# Side-chain substitutions in a minibinder against a Rhizobium DUF1476 protein

## The starting design

The starting design is a helical minibinder of 90 residues, directed at a DUF1476 domain-containing protein from Rhizobium. All structures and binding outcomes here are computed predictions, not experimental measurements.

Target sequence, possibly a single domain of the protein: MADLGDRKKAMEDQYFQDAERSIKLKSRMDRLLAQWIAGLIGRDDVAGYGAEITDARFKGGGDAGVLSKAISDLQAAGQNVSEQDVSAKMSEFLVEAAGQP

Starting binder: SPRARRRLREAGRGPYAELFPDPEAAELGRAASAVARYLESARGRLPEGASPIEVYRRRLESAPPEEREAVRREFRRFLDRLLRRLERHL

Computed backbone of the complex, before any changes:
Amino acid sequence: MADLGDRKKAMEDQYFQDAERSIKLKSRMDRLLAQWIAGLIGRDDVAGYGAEITDARFKGGGDAGVLSKAISDLQAAGQNVSEQDVSAKMSEFLVEAAGQP
Amino acid sequence: SPRARRRLREAGRGPYAELFPDPEAAELGRAASAVARYLESARGRLPEGASPIEVYRRRLESAPPEEREAVRREFRRFLDRLLRRLERHL
């Protein structure tokens, strides 16, 4: 019979593992996305741009914030890229991120 | 990284900051709110009993006055542990 302290620790450990897995995956995706966009918009500071993408994720509530920033930056640089195109790239990068060791 | 933790605090909005009486702890609550919102976006809303953050929130809201600070310390320790594990991936 497990006591309440053991159940609480198991719940917290599961939450930590799930949260860490999610952040790790999305952070990898964000870095891949940032590399792609930085190349299109001529941004030399790729690491700095990656930090901006991550900030948008937290300010904008996840993928939606990243998508909005990506579209805005691409349009500001004169790129004719649709929301569907950016979403497709995000999906491709998510698969690639999931395949990393 | 300290920069990633600061960004989470600055970006965070939500109810968890209001659970702490001092400004420094409230910034930790904002970071927790940002993480919670992110996780809901990534994997959906957890049942109430499966979210430790919500469990701590309810404990704090229901605690007698003499127990509230002990609950806050426990909650703060949990949030510090959570943010330390997450920030190394940012």

Helices 2, 3 and 4 of the binder gather around a target helix carrying the hydrophobic Tyr15, Phe16, Ala19 and Ile23. Binder arginines form salt bridges with the neighboring Glu12, Asp18 and Glu20. Helix 1 reaches another stretch of the target, at Asp55 and Phe58. Each mutant is made from, and compared with, the best design so far.

## Arg59Asp/Leu82Glu

Binder Arg59 lies near the like-charged target Lys8, while Leu82 packs against target Tyr15 and Phe16.

Predicted binding is greatly reduced, and no reliable pose emerges. Burying a carboxylate against aromatic rings probably costs more than any relief of repulsion could repay, though the substitutions are not tested separately.

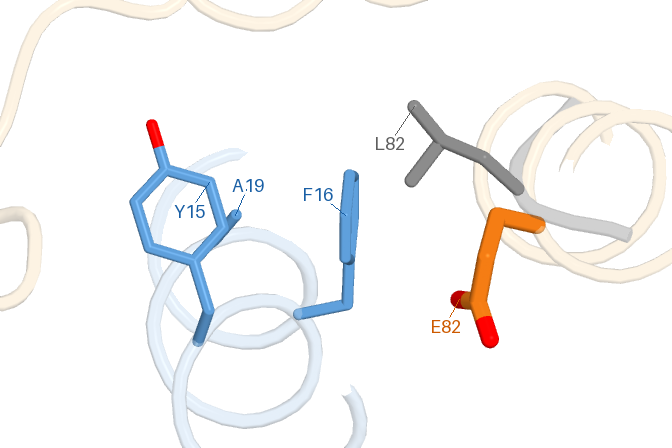
Leu82Glu beside target Tyr15, Phe16 and Ala19, with the old side chain gray, the new one orange and target residues blue. These views use one predicted model apiece and draw its polar contacts as dashes; only those that persist from model to model count as bonds in the text.

## Ala36Leu/Leu46Arg/His89Tyr

Ala36 has no stable target contact, and Leu46 rests on target Tyr15. His89 meets target Glu20, Lys24 and Ser27.

The modelled interface improves greatly, and all three substitutions are carried forward. Tyr89 keeps the histidine's contacts, Leu36 grazes target Tyr15, and Arg46 has no lasting partner. Binder Glu40 gains a hydrogen bond to Tyr15, and Leu39 reaches target Ile23. Better seating of helix 2 may contribute, but no single substitution can be credited.

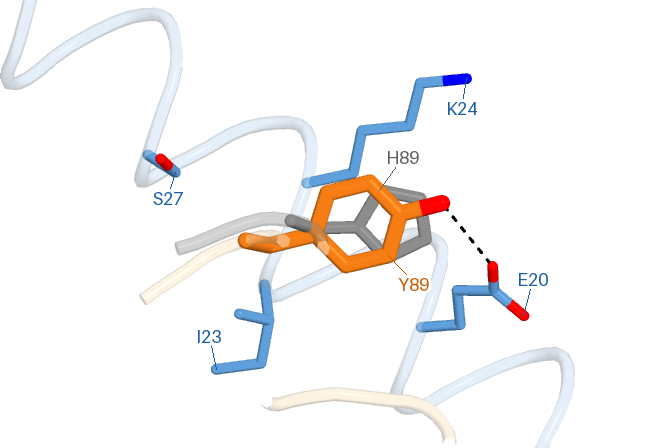
His89Tyr with target Glu20, Ile23, Lys24 and Ser27.

## Tyr38Trp/Leu82Ile

Tyr38 now lies against target Ile23, Arg57, Phe58 and Gly62, and Leu82 against target Tyr15 and Phe16.

This pair reduces predicted binding. Ile82 retains the leucine's partners, but Trp38 holds only Ile23 and Phe58, and binder Leu8 leaves Phe58. The bulkier indole may fit this site less well.

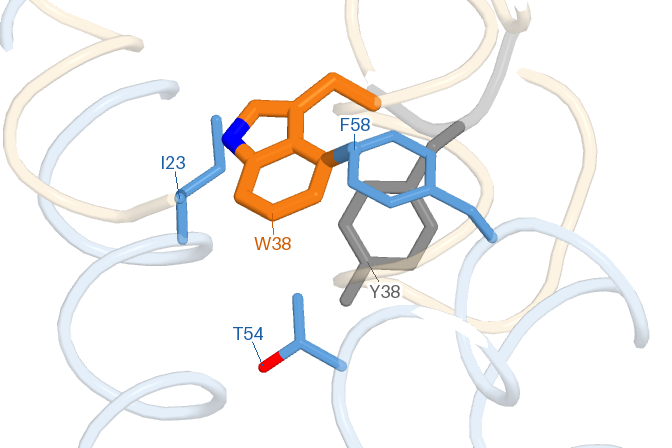
Tyr38Trp near target Ile23, Thr54 and Phe58, with the old binder superimposed on the new pose.

## Tyr38Phe/Phe75Ser

Tyr38, between target Ile23 and Phe58, loses its hydroxyl. Phe75 has no persistent contact with the target.

The combination is predicted to be very damaging. Phe38 keeps most of the tyrosine's packing and Ser75 remains off the interface, but binder Glu40 and Leu82 lose target Tyr15. Phe75 may support the binder's own fold, which a small polar serine would do poorly.

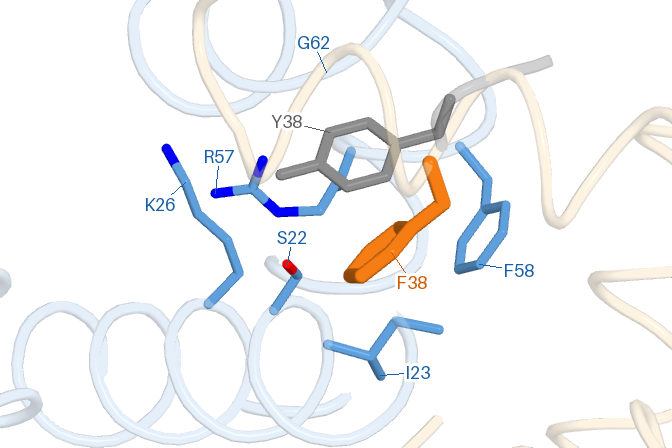
Tyr38Phe among target Ser22, Ile23, Lys26, Arg57, Phe58 and Gly62.

## Tyr56His/Arg85Ile

Tyr56 hydrogen-bonds to target Lys8 and Glu12. Arg85 lies on target Phe16 and forms a salt bridge with Glu20.

The modelled interface deteriorates. His56 only brushes Glu12, Ile85 packs without pairing charges, and binder Glu74 loses its salt bridge to Lys8. These charged target residues appear to need polar partners long enough to reach them.

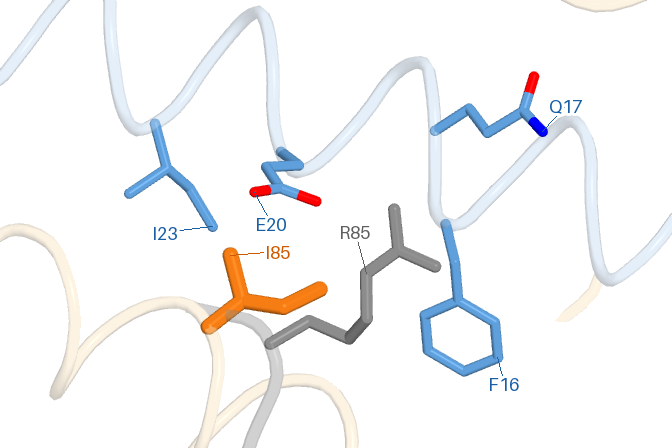
Arg85Ile beside target Phe16, Gln17, Glu20 and Ile23.

## Tyr38Phe/Phe78Val

The substitution of Tyr38, next to target Phe58, now accompanies one at Phe78, whose ring spans target Glu12, Tyr15 and Phe16.

Predicted binding falls sharply. Val78 reaches only Phe16, binder Leu82 loses Tyr15, and Phe38 retains just Ile23 and Phe58. Valine is probably too small to fill the space beside the target's aromatic pair.

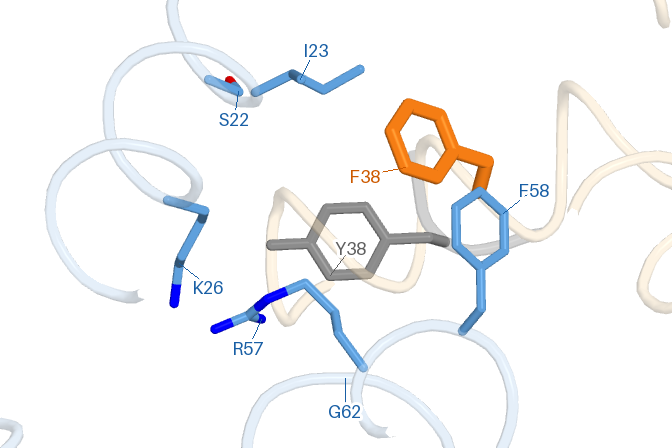
Tyr38Phe with target Ser22, Ile23, Lys26, Arg57, Phe58 and Gly62.

## Arg37Leu/Ser41Ala

Arg37 makes only glancing contact with target Phe58, and Ser41 has no regular partner.

Predicted binding is improved, and both substitutions are kept. Leu37 remains marginal, while Ala41 packs against target Arg57 and Phe58 and hydrogen-bonds to Arg57 through its backbone. Binder Tyr38 gives up Arg57 and Gly62. A small, nonpolar, helix-favoring residue may let helix 2 settle closer, although removing a positive charge near Arg57 could also help.

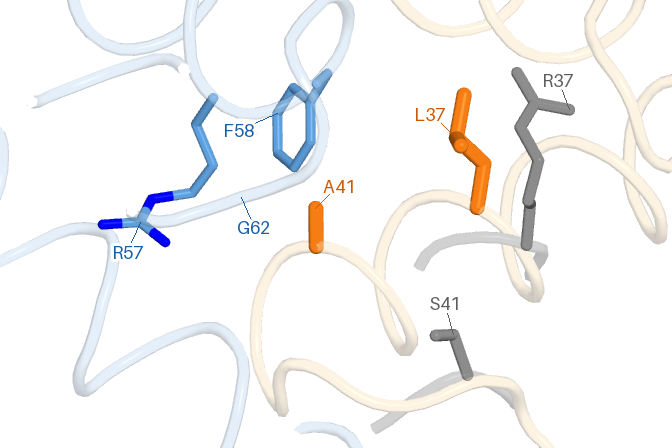
Ser41Ala and Arg37Leu near target Arg57, Phe58 and Gly62, with the old binder superimposed on the new pose.

## Ile53Asn/Leu86Phe

Ile53 touches target Tyr15, and Leu86 sits against target Ala19, Glu20 and Ile23.

The pair is predicted to be severely damaging, leaving no dependable pose to inspect. Asparagine puts a polar group at a hydrophobic contact, and phenylalanine may crowd the space over Ala19. Either could be responsible.

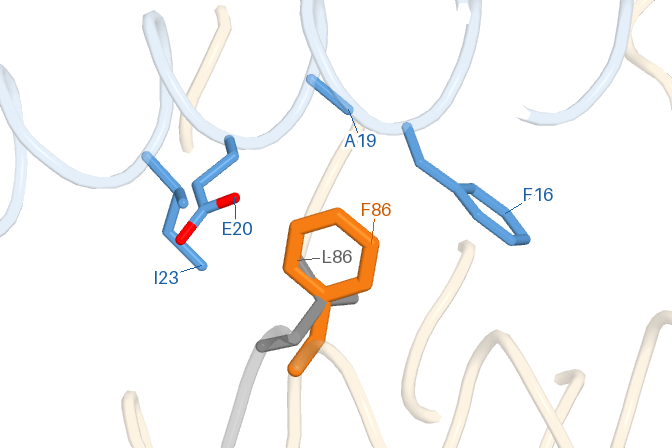
Leu86Phe with target Phe16, Ala19, Glu20 and Ile23.

## Val35Ala/Ala42Val

Val35 skims target Tyr15. Ala42 packs on target Ser22 and Ile23, and its backbone hydrogen-bonds to Lys26.

The modelled interface deteriorates markedly. Ala35 loses touch with the target, yet Val42 keeps the alanine's contacts and adds packing on Lys26. The contacts explain little here; poorer packing inside the binder or strain from a branched residue in the helix is possible.

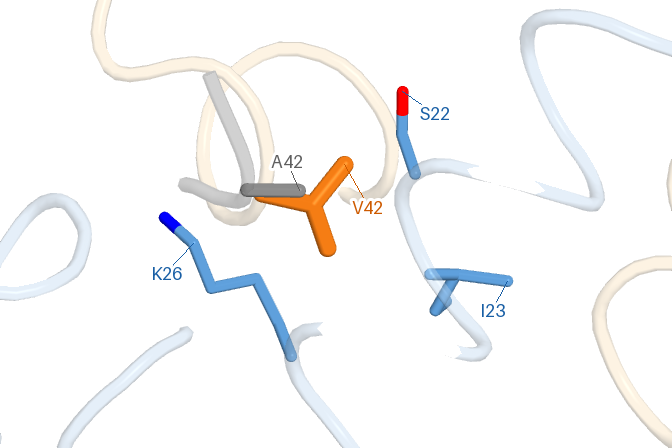
Ala42Val against target Ser22, Ile23 and Lys26.

## Leu39Phe/Phe78Leu

Leu39 covers target Ala19 and Ile23, while Phe78 meets target Glu12, Tyr15 and Phe16.

Predicted binding is much reduced. Phe39 trades Ile23 for Tyr15, and Leu78, like valine before it, misses Tyr15. Binder Ala41 also loses target Arg57. Swapping aromatic and aliphatic side chains preserves hydrophobicity but apparently not the fit.

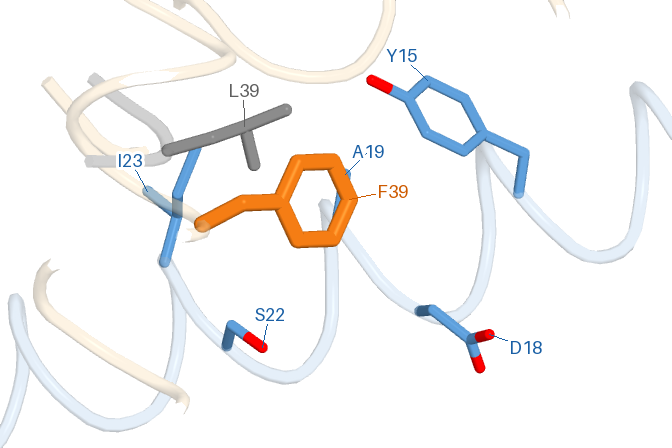
Leu39Phe among target Tyr15, Asp18, Ala19, Ser22 and Ile23.

## Pro52Thr/Ile53Thr

Early in helix 3, Pro52 and Ile53 both rest on target Tyr15, and Pro52 also touches Glu12.

A large deterioration of the modelled interface follows. Neither threonine holds a target contact, and binder Ser51 loses Tyr15 too. These short, partly polar side chains probably offer the ring too little nonpolar surface.

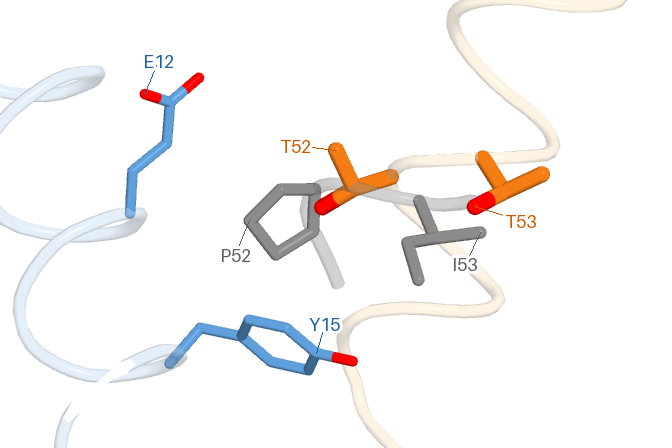
Pro52Thr and Ile53Thr beside target Glu12 and Tyr15.

## Ser51Ala/Pro52Leu/Val55Arg

Binder Ser51 and Pro52 contact target Tyr15, with Pro52 also on Glu12. Val55 has no steady partner at this stage.

Together these are predicted to be highly damaging, and the binder's placement becomes uncertain. Ser51 may cap helix 3, which alanine cannot do, and Arg55 may bring bulk and positive charge near target Met11 and Lys8. The part played by Leu52 cannot be separated.

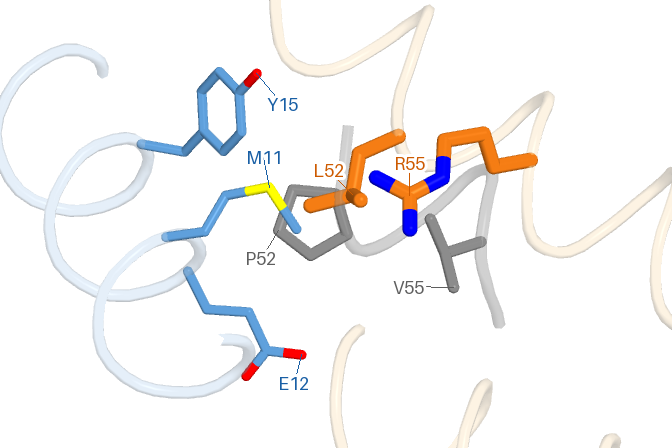
Pro52Leu and Val55Arg near target Met11, Glu12 and Tyr15.

## Tyr38Phe/Tyr56Glu

Tyr38 now packs only on target Phe58, and Tyr56 hydrogen-bonds to target Glu12.

Predicted binding drops steeply. Phe38 stays on Phe58, while Glu56 forms a salt bridge with target Lys8 but loses the bond to Glu12. As with histidine, replacing Tyr56 removes that bond, and a carboxylate may also repel Glu12. A new salt bridge does not guarantee a better interface.

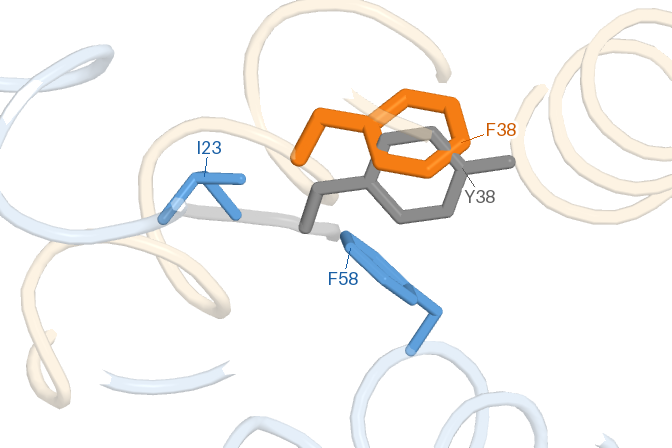
Tyr38Phe with target Ile23 and Phe58.

## Tyr38Phe/Pro52Leu

Tyr38 contacts target Phe58, and Pro52 lies on target Glu12 and Tyr15.

This pairing is predicted to be advantageous, and both substitutions are carried forward. Phe38 keeps Phe58, while Leu52 retains the proline's partners and adds target Met11. Wider hydrophobic coverage is a plausible reason, though neither change is isolated. Both appeared earlier in poorly performing mutants, which suggests that their companions or the surrounding sequence caused those losses.

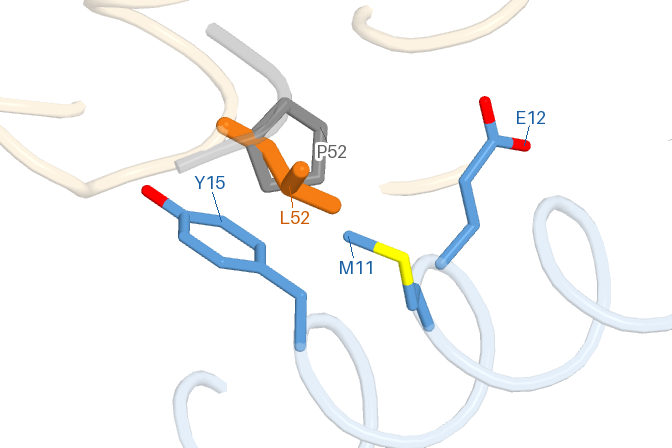
Pro52Leu against target Met11, Glu12 and Tyr15.

## Arg6His/Ser51Val

Arg6 forms a salt bridge with target Asp55, close to the like-charged target Lys59. Ser51 lightly touches target Tyr15.

Predicted binding is greatly reduced, with no trustworthy pose. Histidine, shorter and mostly neutral, is a poor replacement in a salt bridge. Valine, like alanine, would also remove any helix cap that Ser51 provides.

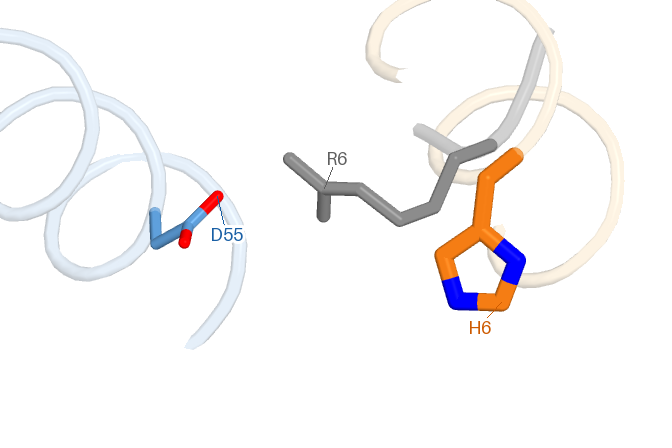
Arg6His beside target Asp55.

## Arg85Gln/Leu86Phe

Arg85 lies on target Phe16 and pairs with Glu20. Leu86 contacts target Ala19, Glu20 and Ile23.

The substitutions are predicted to be very damaging, and the complex has no well-defined arrangement. Glutamine cannot supply the charge that complements Glu20. Both mutants containing Phe86 lack a reliable pose, which suggests crowding without proving it.

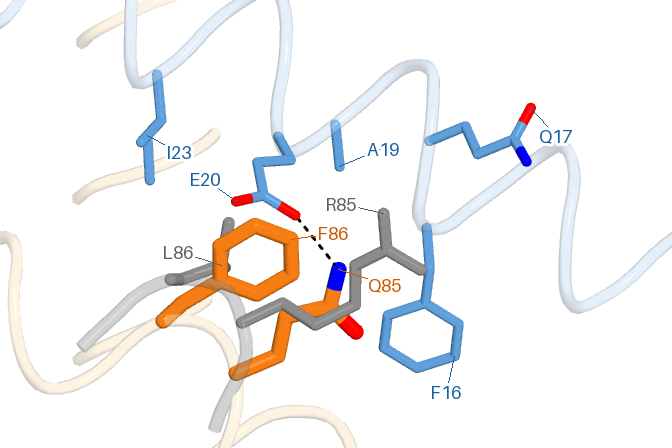
Leu86Phe and Arg85Gln with target Phe16, Gln17, Ala19, Glu20 and Ile23.

## Arg43Gln/Glu74Tyr/Leu86Ile

Arg43 hydrogen-bonds to target Ser22 and the backbone of Asp18. Glu74 pairs with target Lys8, and Leu86 packs over target Ala19, Glu20 and Ile23.

The modelled interface deteriorates substantially. Gln43 scarcely reaches the arginine's partners, Tyr74 exchanges the salt bridge for packing on Lys8 and a hydrogen bond to target Glu12, and Ile86 has no stable contact. Since even an isomer of leucine loses this packing, shape probably matters at position 86.

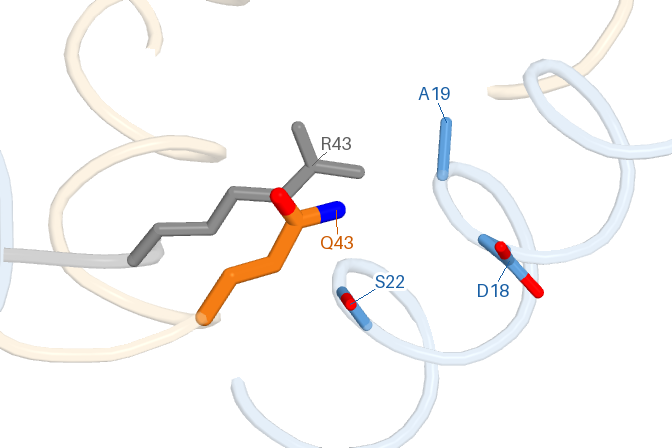
Arg43Gln near target Asp18, Ala19 and Ser22.

## Phe78Lys/Leu82Met

Phe78 and Leu82 both press on target Tyr15 and Phe16, and Phe78 also contacts Glu12.

Predicted binding is strongly reduced. Lys78 gains a salt bridge to Glu12 and Met82 reaches target Ala19, but both leave Tyr15, as does binder Ile53. Every replacement tried at position 78 loses Tyr15, suggesting that the phenylalanine ring is needed to cover it.

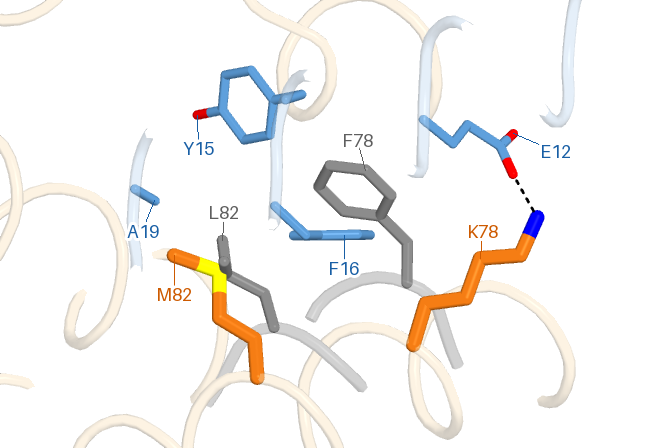
Phe78Lys and Leu82Met among target Glu12, Tyr15, Phe16 and Ala19.

## Tyr89Phe/Leu90Tyr

Tyr89 hydrogen-bonds to target Glu20 and packs on Glu20 and Lys24. The terminal Leu90 touches target Phe58.

The pair is predicted to be highly damaging. Phe89 loses the bond to Glu20, while Tyr90 spreads over target Ile23, Ser27, Thr54 and Phe58, and binder Leu39 loses Ile23. The missing hydrogen bond or displacement by the larger terminal residue may outweigh the added packing.

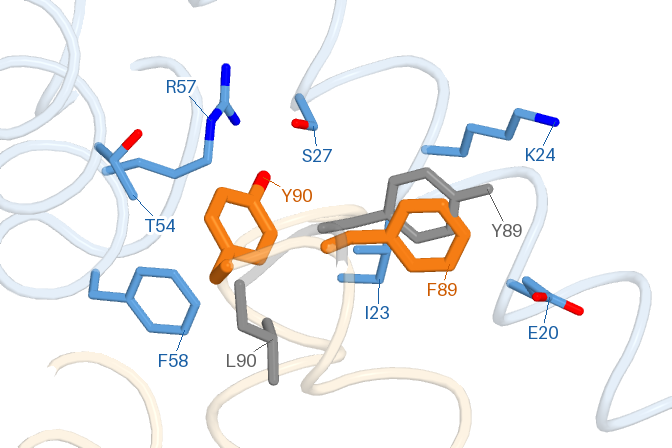
Tyr89Phe and Leu90Tyr with target Glu20, Ile23, Lys24, Ser27, Thr54, Arg57 and Phe58.

## The final design and what the target favors

The best design overall carries Ala36Leu/Arg37Leu/Tyr38Phe/Ser41Ala/Pro52Leu together with Leu46Arg/His89Tyr. Its predicted binding is much improved over the start, and its interface is modelled with confidence.

Final binder: SPRARRRLREAGRGPYAELFPDPEAAELGRAASAVLLFLEAARGRRPEGASLIEVYRRRLESAPPEEREAVRREFRRFLDRLLRRLERYL

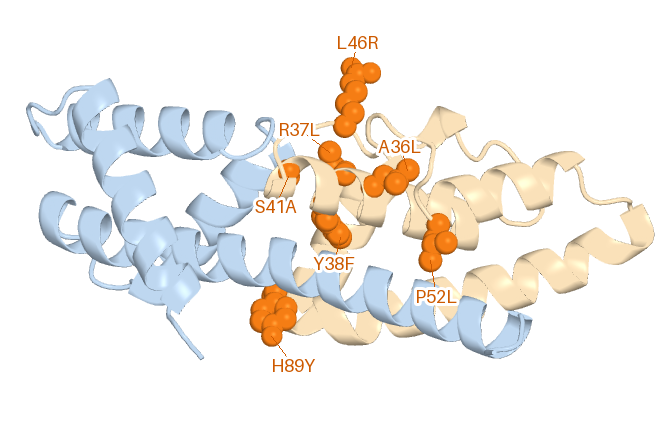
The final complex, with the target pale blue, the binder pale orange and side chains that differ from the start as orange spheres.

The predictions favor a closely fitted hydrophobic center. Target Tyr15 and Phe16 are covered by binder Phe78 and Leu82, with Leu52 and Ile53 also on Tyr15 and Leu52 extending to Met11. Target Ala19 and Ile23 suit leucines at binder positions 39 and 86. Target Phe58 takes Phe38 and Leu90, while small alanines at 41 and 42 appear to let helix 2 approach closely enough for backbone hydrogen bonds.

Around that center, the models favor polar partners with sufficient reach: binder Tyr56 and Arg81 for target Glu12, Arg85 and Tyr89 for Glu20, Glu74 for Lys8, Arg43 for Asp18 and Ser22, and Arg6 and Arg7 for Asp55.

Because substitutions were tested in groups, these preferences remain inferences. The predictions argue against charged or short polar side chains facing the target's aromatic pair, reshaping the leucines over Ala19 and Ile23, and disturbing possible structural supports such as binder Ser51 and Phe75. They also disfavor gaining a peripheral salt bridge at the cost of packing on target Tyr15.